Q: What is the target, and where is its site?

A: It is a cupin type-2 domain-containing protein from Planctomycetia, possibly just one domain of it. The site spans several strands and loops. Structures and binding outcomes here are all computed predictions, not measurements.

Q: The target sequence is MVKVLQASELPFIEVPRISTRVHSDSGVGANETTVWEQWMESDGFIPMHYHDTEEVLVIMSGTISLELDGRAIRLNAPASIIVEQEELHGIRPVGTEKVHLFGIFPTAFPKIFDESGRPRPLPTHDQTMTENPYDS

The 69-residue minibinder, our first parent sequence, starts as NINEELREVLKSLSEEELKEIYEEFVKDSAKESGKSEEEMRKKYEKYKEKYPEEFLLSVANFYVVKKER

Modelled complex:
Amino acid sequence: MVKVLQASELPFIEVPRISTRVHSDSGVGANETTVWEQWMESDGFIPMHYHDTEEVLVIMSGTISLELDGRAIRLNAPASIIVEQEELHGIRPVGTEKVHLFGIFPTAFPKIFDESGRPRPLPTHDQTMTENPYDS
Amino acid sequence: NINEELREVLKSLSEEELKEIYEEFVKDSAKESGKSEEEMRKKYEKYKEKYPEEFLLSVANFYVVKKER
Repeated sequence: MVKVLQASELPFIEVPRISTRVHSDSGVGANETTVWEQWMESDGFIPMHYHDTEEVLVIMSGTISLELDGRAIRLNAPASIIVEQEELHGIRPVGTEKVHLFGIFPTAFPKIFDESGRPRPLPTHDQTMTENPYDS
Repeated sequence: NINEELREVLKSLSEEELKEIYEEFVKDSAKESGKSEEEMRKKYEKYKEKYPEEFLLSVANFYVVKKER
């Protein structure tokens, strides 16, 4: 089966300074992948966290500081980052340009853990919820 | 680690200063989104309820970036 989703019809999930659009996950009918598209204001950031799988981050525009355990790497778009499972990382925009990125996972249900190893619910759809926890 | 830096910023701010920064944060967010301040407060209270530390770090980050500009 082929499922086609027009991006203009996908809802945005809004958290402070970050808009997320889900192109693929279990909530939109994928069984094995997640693809998140994010727009981050220049005063936004993604806190330190890790996942239960590898993640590919594709930075489409902007400049970021990729925060790692004990160090940081400054990257100009376009760039790709392969984050191994359980690797702590965070993202902070550098300068005044909005950051546009995609996050890609080899699972339709990626998990998020904070620096303390506590799990966080995803801002995306899952089968146990009747609505996205970030929707108004 | 940016989280550690932001936690130190939060420790340096009084409750009054945090309230002022939060009001600026809400106003700025409403302006950029085209939504009302009341609407933005409702969204942020929902987020703060679920992710209180991440919310405070976001407000602190806004403060740091605003000072740099």

How does the variant with binder swaps S33R, Y47F and E49R stack up against it?

A: Ahead in predicted binding, so it becomes the parent sequence. Ser33 had no steady contact, whereas Arg33 forms a salt bridge with target Glu14. Phe47 lies against target Val15 and Pro16 as the tyrosine did, and position 49 stays off the interface. The new bridge plausibly helps, though no swap is tested alone.

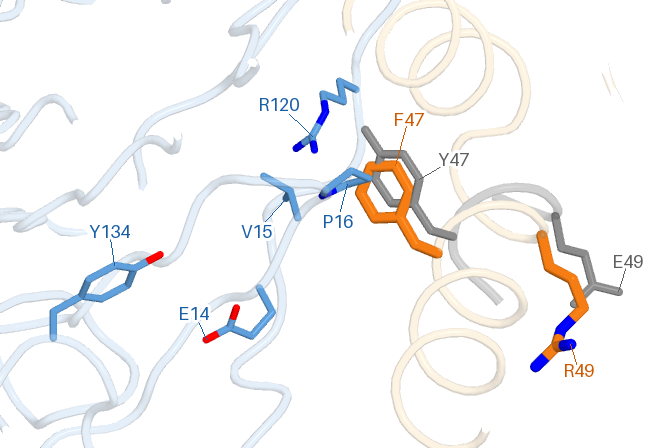
Y47F and E49R, with old side chains gray, new ones orange and target residues, including Val15 and Pro16, blue. These views use one predicted model apiece and draw its polar contacts as dashes; only those that persist from model to model count as bonds in the text.

Q: What is the expected outcome of D28E?

A: Likely comparable, so the parent sequence stays. In helix 2, Asp28 pairs with target Arg17 but sits near the like-charged target Asp43. Glu28 only grazes Arg17, so lost attraction and relieved repulsion may cancel.

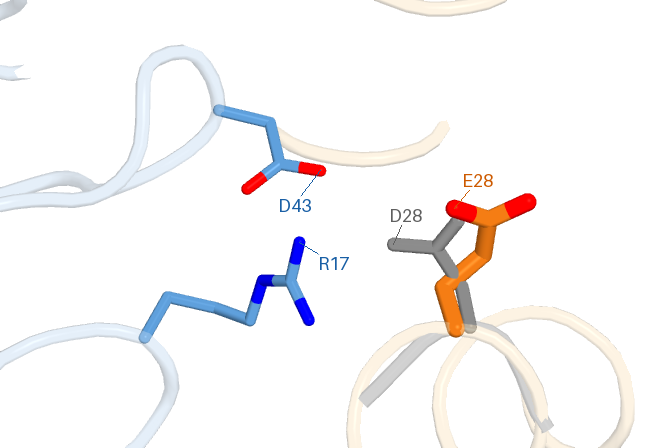
D28E with target Arg17 and Asp43.

Q: Is N1Q an upgrade?

A: No, it is predicted to be a sideways move and is not kept. The longer amide retains the hydrogen bond to target Glu115 and also touches target Met48, with no evident benefit.

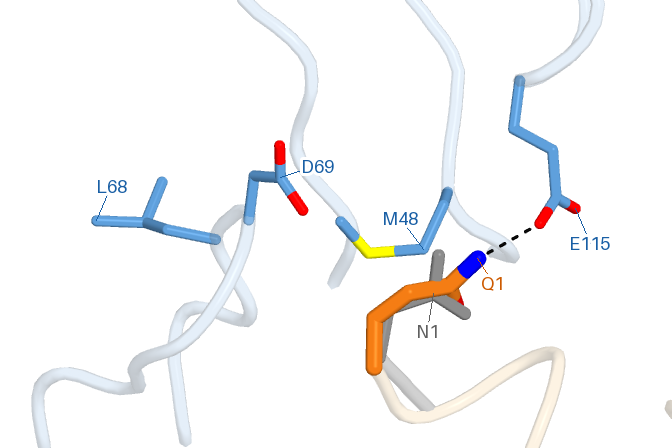
N1Q with target Met48 and Glu115.

Q: Is the E24K, D28E, K43P variant a tighter or a looser binder?

A: Looser, as modelled. Glu28 loses the bridge to target Arg17 while remaining near target Asp43. Pro43 brushes target Glu14 and Met129, and position 24 makes no steady contact. D28E alone was neutral, so the other swaps or the combination probably matter.

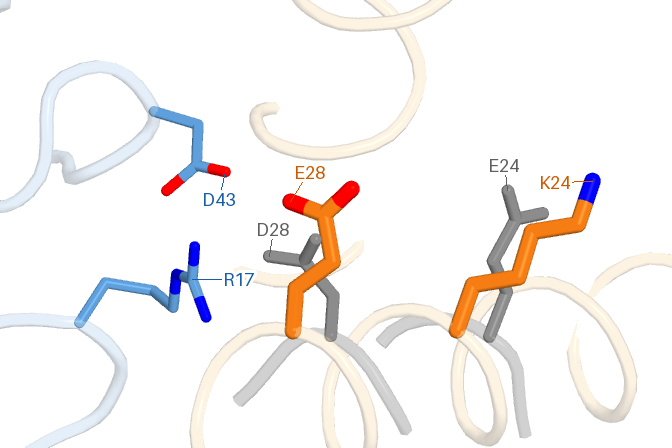
D28E and E24K with target Arg17 and Asp43.

Q: How do E32D, F47V and L57K affect recognition of the target?

A: Predicted recognition suffers badly, and no reliable binding arrangement emerges. In the parent sequence, Glu32 pairs with target Lys98, Phe47 covers target Val15 and Pro16, and Leu57 rests on target Phe45. Shrinking one nonpolar side chain and charging another could undermine that packing.

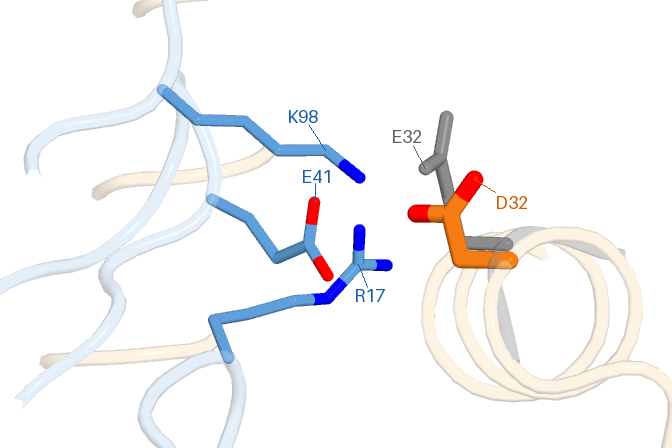
E32D, with the variant laid onto the earlier pose, near target Arg17, Glu41 and Lys98.

Q: How does F25L, K43P, K50L stack up?

A: It is predicted to come out ahead and becomes the parent sequence. Leu25 preserves the phenylalanine's contacts with target Pro16 and Arg17. Pro43, in helix 3, nestles against target Glu14 and Met129, where the lysine made no steady contact. Leu50 gives up a faint touch on target Pro121 and Leu122, and binder Asp28 loses its salt bridge. The added packing may help, but K43P also appeared in a weaker variant.

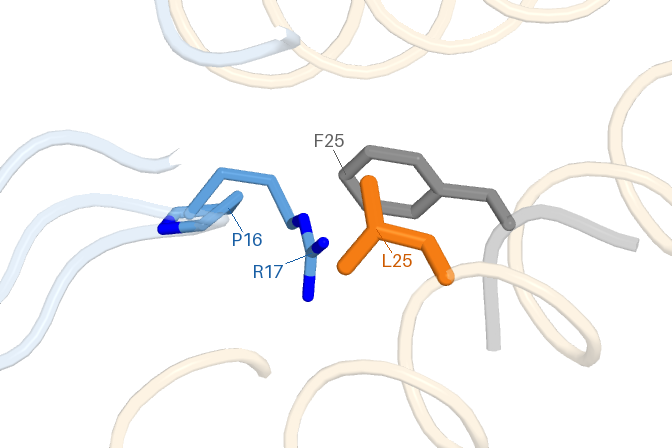
F25L with target Pro16 and Arg17.

Q: What outcome is expected from N3G, L25N and E39D?

A: Likely severely impaired. Asn3 hydrogen-bonds to target Glu115 and the backbone of target Met48; glycine loses both and may loosen helix 1. Polar Asn25 keeps target Arg17 but lets go of Pro16, while Asp39 loses only a glancing contact with target Met129.

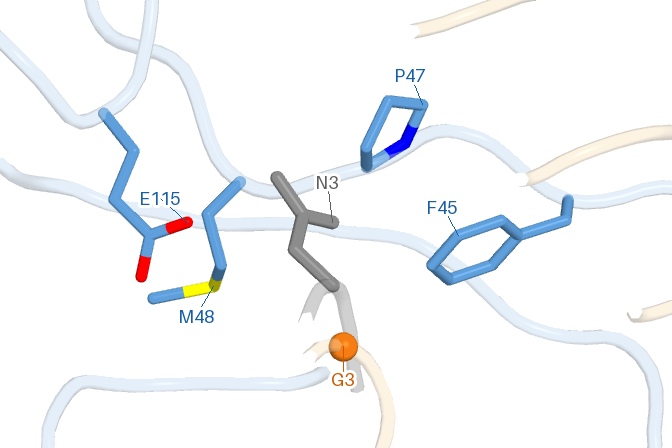
N3G with target Phe45, Pro47, Met48 and Glu115.

Q: Is L25K, L57M, V65L an upgrade?

A: No, it is a steep predicted downgrade, with no dependable pose. Lys25 would bring positive charge beside target Arg17, where leucine packed. The other swaps reshape helix 4 contacts with target Phe45 and Asp43, so the cause is uncertain.

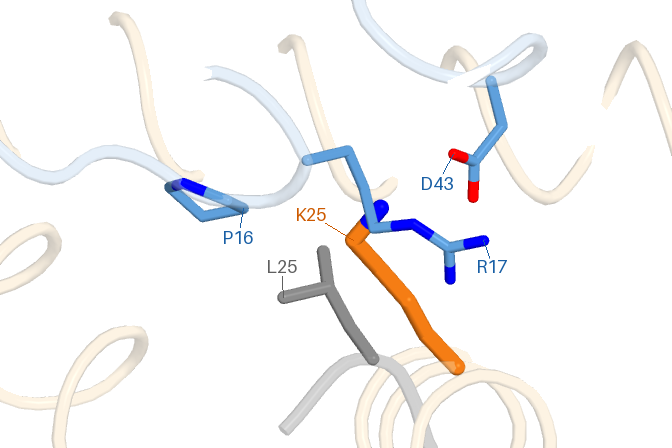
L25K with target Pro16, Arg17 and Asp43.

Q: Does K35N, Y51K, E54P bind more tightly or more loosely?

A: Much more loosely in the prediction, and the pose shifts. Tyr51 lay against target Arg120, Pro121 and Pro123, hydrogen-bonding to the Pro121 backbone; lysine just skims Pro123. Pro54 gives up the glutamate's bridge to Arg120 and may distort helix 4. Position 35 has no steady contact either way.

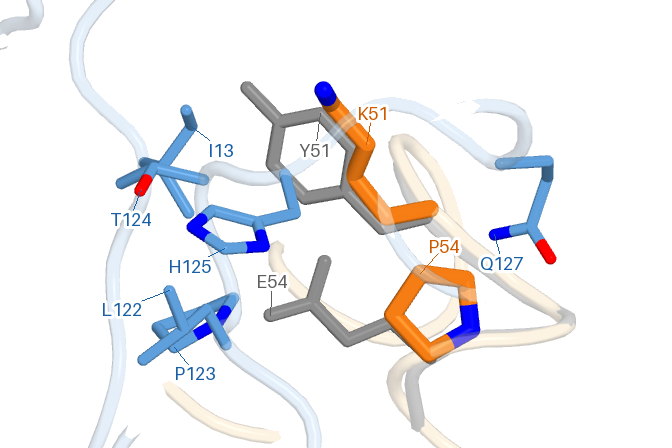
Y51K and E54P, with the old binder laid onto the new pose, near target Leu122, Pro123 and Thr124.

Q: What do R33I, E39I and Y44F do to recognition?

A: Modelled recognition suffers, and the binder sits differently. Ile33 touches target Pro133 and Tyr134 but cannot reproduce arginine's bridge to Glu14 or hydrogen bond to Ser19. Residue 44 leaves target Val15 and Pro16 for Pro119, and Ile39 contributes little contact. The lost polar bonds may have held the pose.

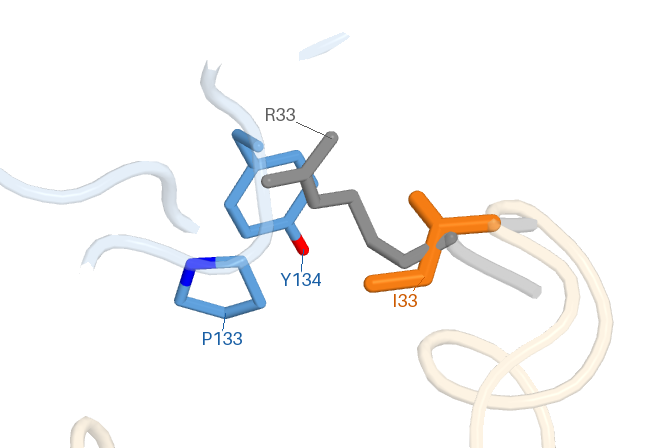
R33I, with the old binder laid onto the new pose, beside target Pro133 and Tyr134.

Q: How does L25D, S29D, E54Q compare with the parent sequence?

A: It falls behind in predicted binding. Asp25 gains a salt bridge to target Arg17 but loses the packing on Pro16. Asp29 bonds to the Arg17 backbone yet approaches acidic target Glu41. Neutral Gln54 cannot bridge to target Arg120. Extra charge around Arg17 apparently fails to repay these costs.

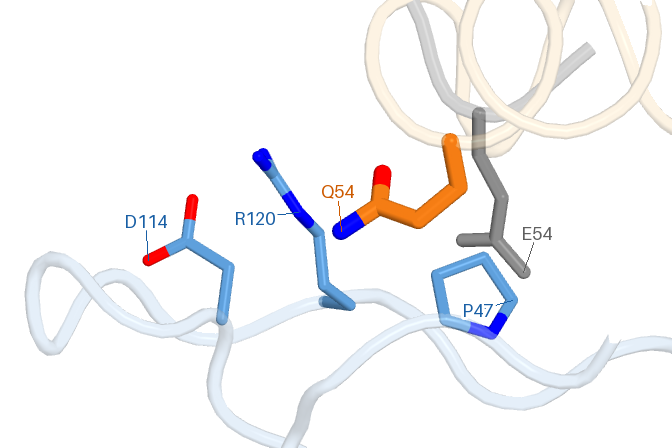
E54Q with target Pro47, Asp114 and Arg120.

Q: What is expected of L6K, R33S and Y44N?

A: Binding is likely greatly impaired, and no trustworthy pose is found. Leu6 rested on target Phe45, Arg33 paired with target Glu14, and Tyr44 covered target Val15 and Pro16. Charged or smaller replacements probably weaken several footholds at once.

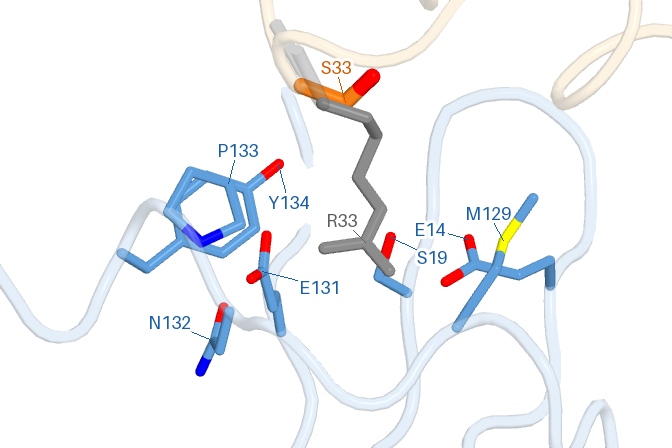
R33S, with the variant laid onto the earlier pose, near target Glu14, Ser19 and Pro133.

Q: Is E32D by itself an upgrade?

A: Yes, a predicted upgrade, and it becomes the parent sequence. The shorter acid trades a bridge to target Lys98 for one to target Arg17, while staying near target Glu41. It seems to engage Arg17 without sacrificing the packing of binder Leu25. This also suggests that F47V, L57K or both caused the earlier collapse.

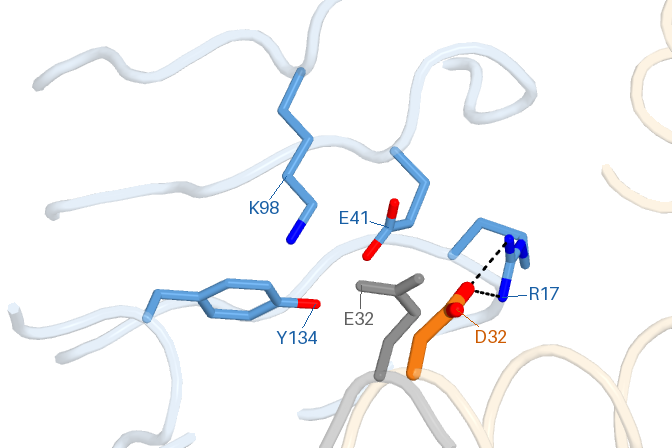
E32D with target Arg17, Glu41 and Lys98.

Q: Is I2F, E54A, S58R tighter or looser?

A: Far looser, as computed, with a shifted pose. Ile2 fitted against target Phe45, Met48, Glu67 and Arg92, Glu54 paired with target Arg120, and Ser58 touched target Pro16. None of the replacements makes steady contact. Phenylalanine and arginine may be too bulky here, and alanine has no charge to offer.

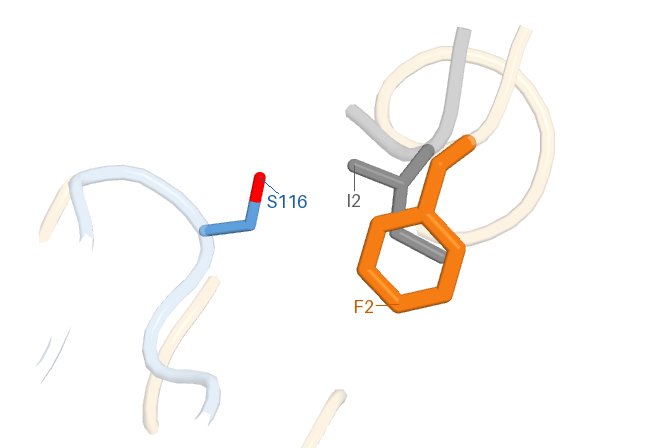
I2F, with the old binder laid onto the new pose, near target Ser116.

Q: How is recognition affected by E53Y, L57A and V65Y?

A: It is predicted to suffer greatly. Tyr53 loses the glutamate's bridge to target Arg118. Ala57 touches target Phe45, but leucine's contact with Pro47 is gone. Tyr65 keeps valine's contact with target Asp43 and adds a hydrogen bond to Ser42, apparently too little to compensate.

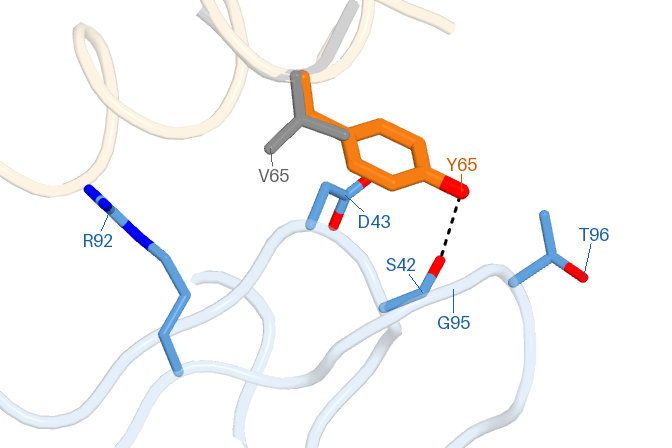
V65Y with target Ser42 and Asp43.

Q: How does L6E, R33S, E54Q stack up?

A: Far behind in the predictions, and in a different pose. Glu6 leaves target Phe45, a poor partner for an acid, and Ser33 loses all of arginine's contacts. Gln54 moves from target Arg120 to Phe109 and Lys111, probably reflecting the displaced binder.

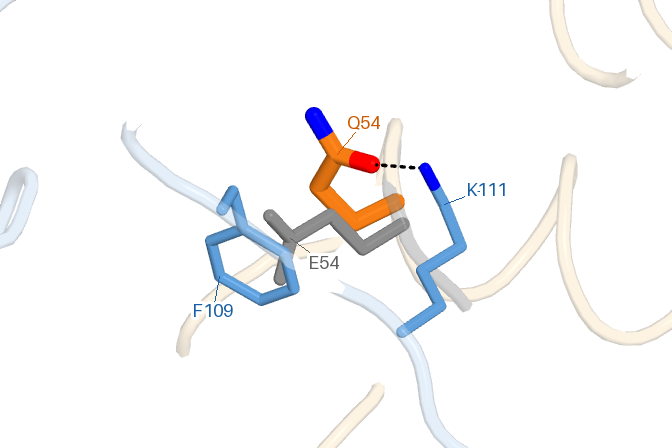
E54Q, with the old binder laid onto the new pose, beside target Phe109 and Lys111.

Q: Which design is best overall?

A: The one carrying F25L, E32D, S33R, K43P, Y47F, E49R and K50L. Its modelled interface is confident, and its predicted binding is far better than the start's. Its sequence is NINEELREVLKSLSEEELKEIYEELVKDSAKDRGKSEEEMRKPYEKFKRLYPEEFLLSVANFYVVKKER

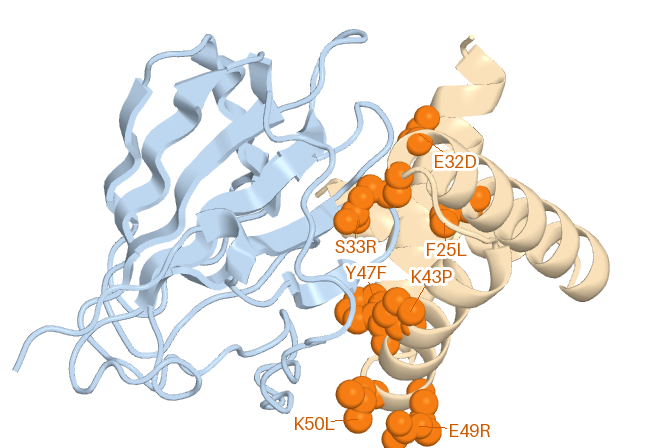
The final complex, with the target pale blue, the binder pale orange and side chains that differ from the start as orange spheres.

Q: What does this target want from a binder?

A: The predictions favor nonpolar packing on two patches. Binder Ile2, Leu6 and Leu57 cover the area around target Phe45, Pro47 and Met48, while binder Leu25, Tyr44 and Phe47 gather around target Pro16. Binder Tyr51 adds a ring against target Pro121.

They also favor well-placed charges: binder Arg33 for target Glu14, a short acid at 32 for target Arg17, and glutamates at 53 and 54 for target Arg118 and Arg120. Binder Asn3 and Asn61 supply hydrogen bonds to the target backbone.

They disfavor polar or charged residues at binder positions 6 and 25, smaller side chains at 44, 47 and 57, extra bulk at 2 and 58, and removing the charge at 33 or 54. These cautions come from combined swaps, so each position's share remains an inference.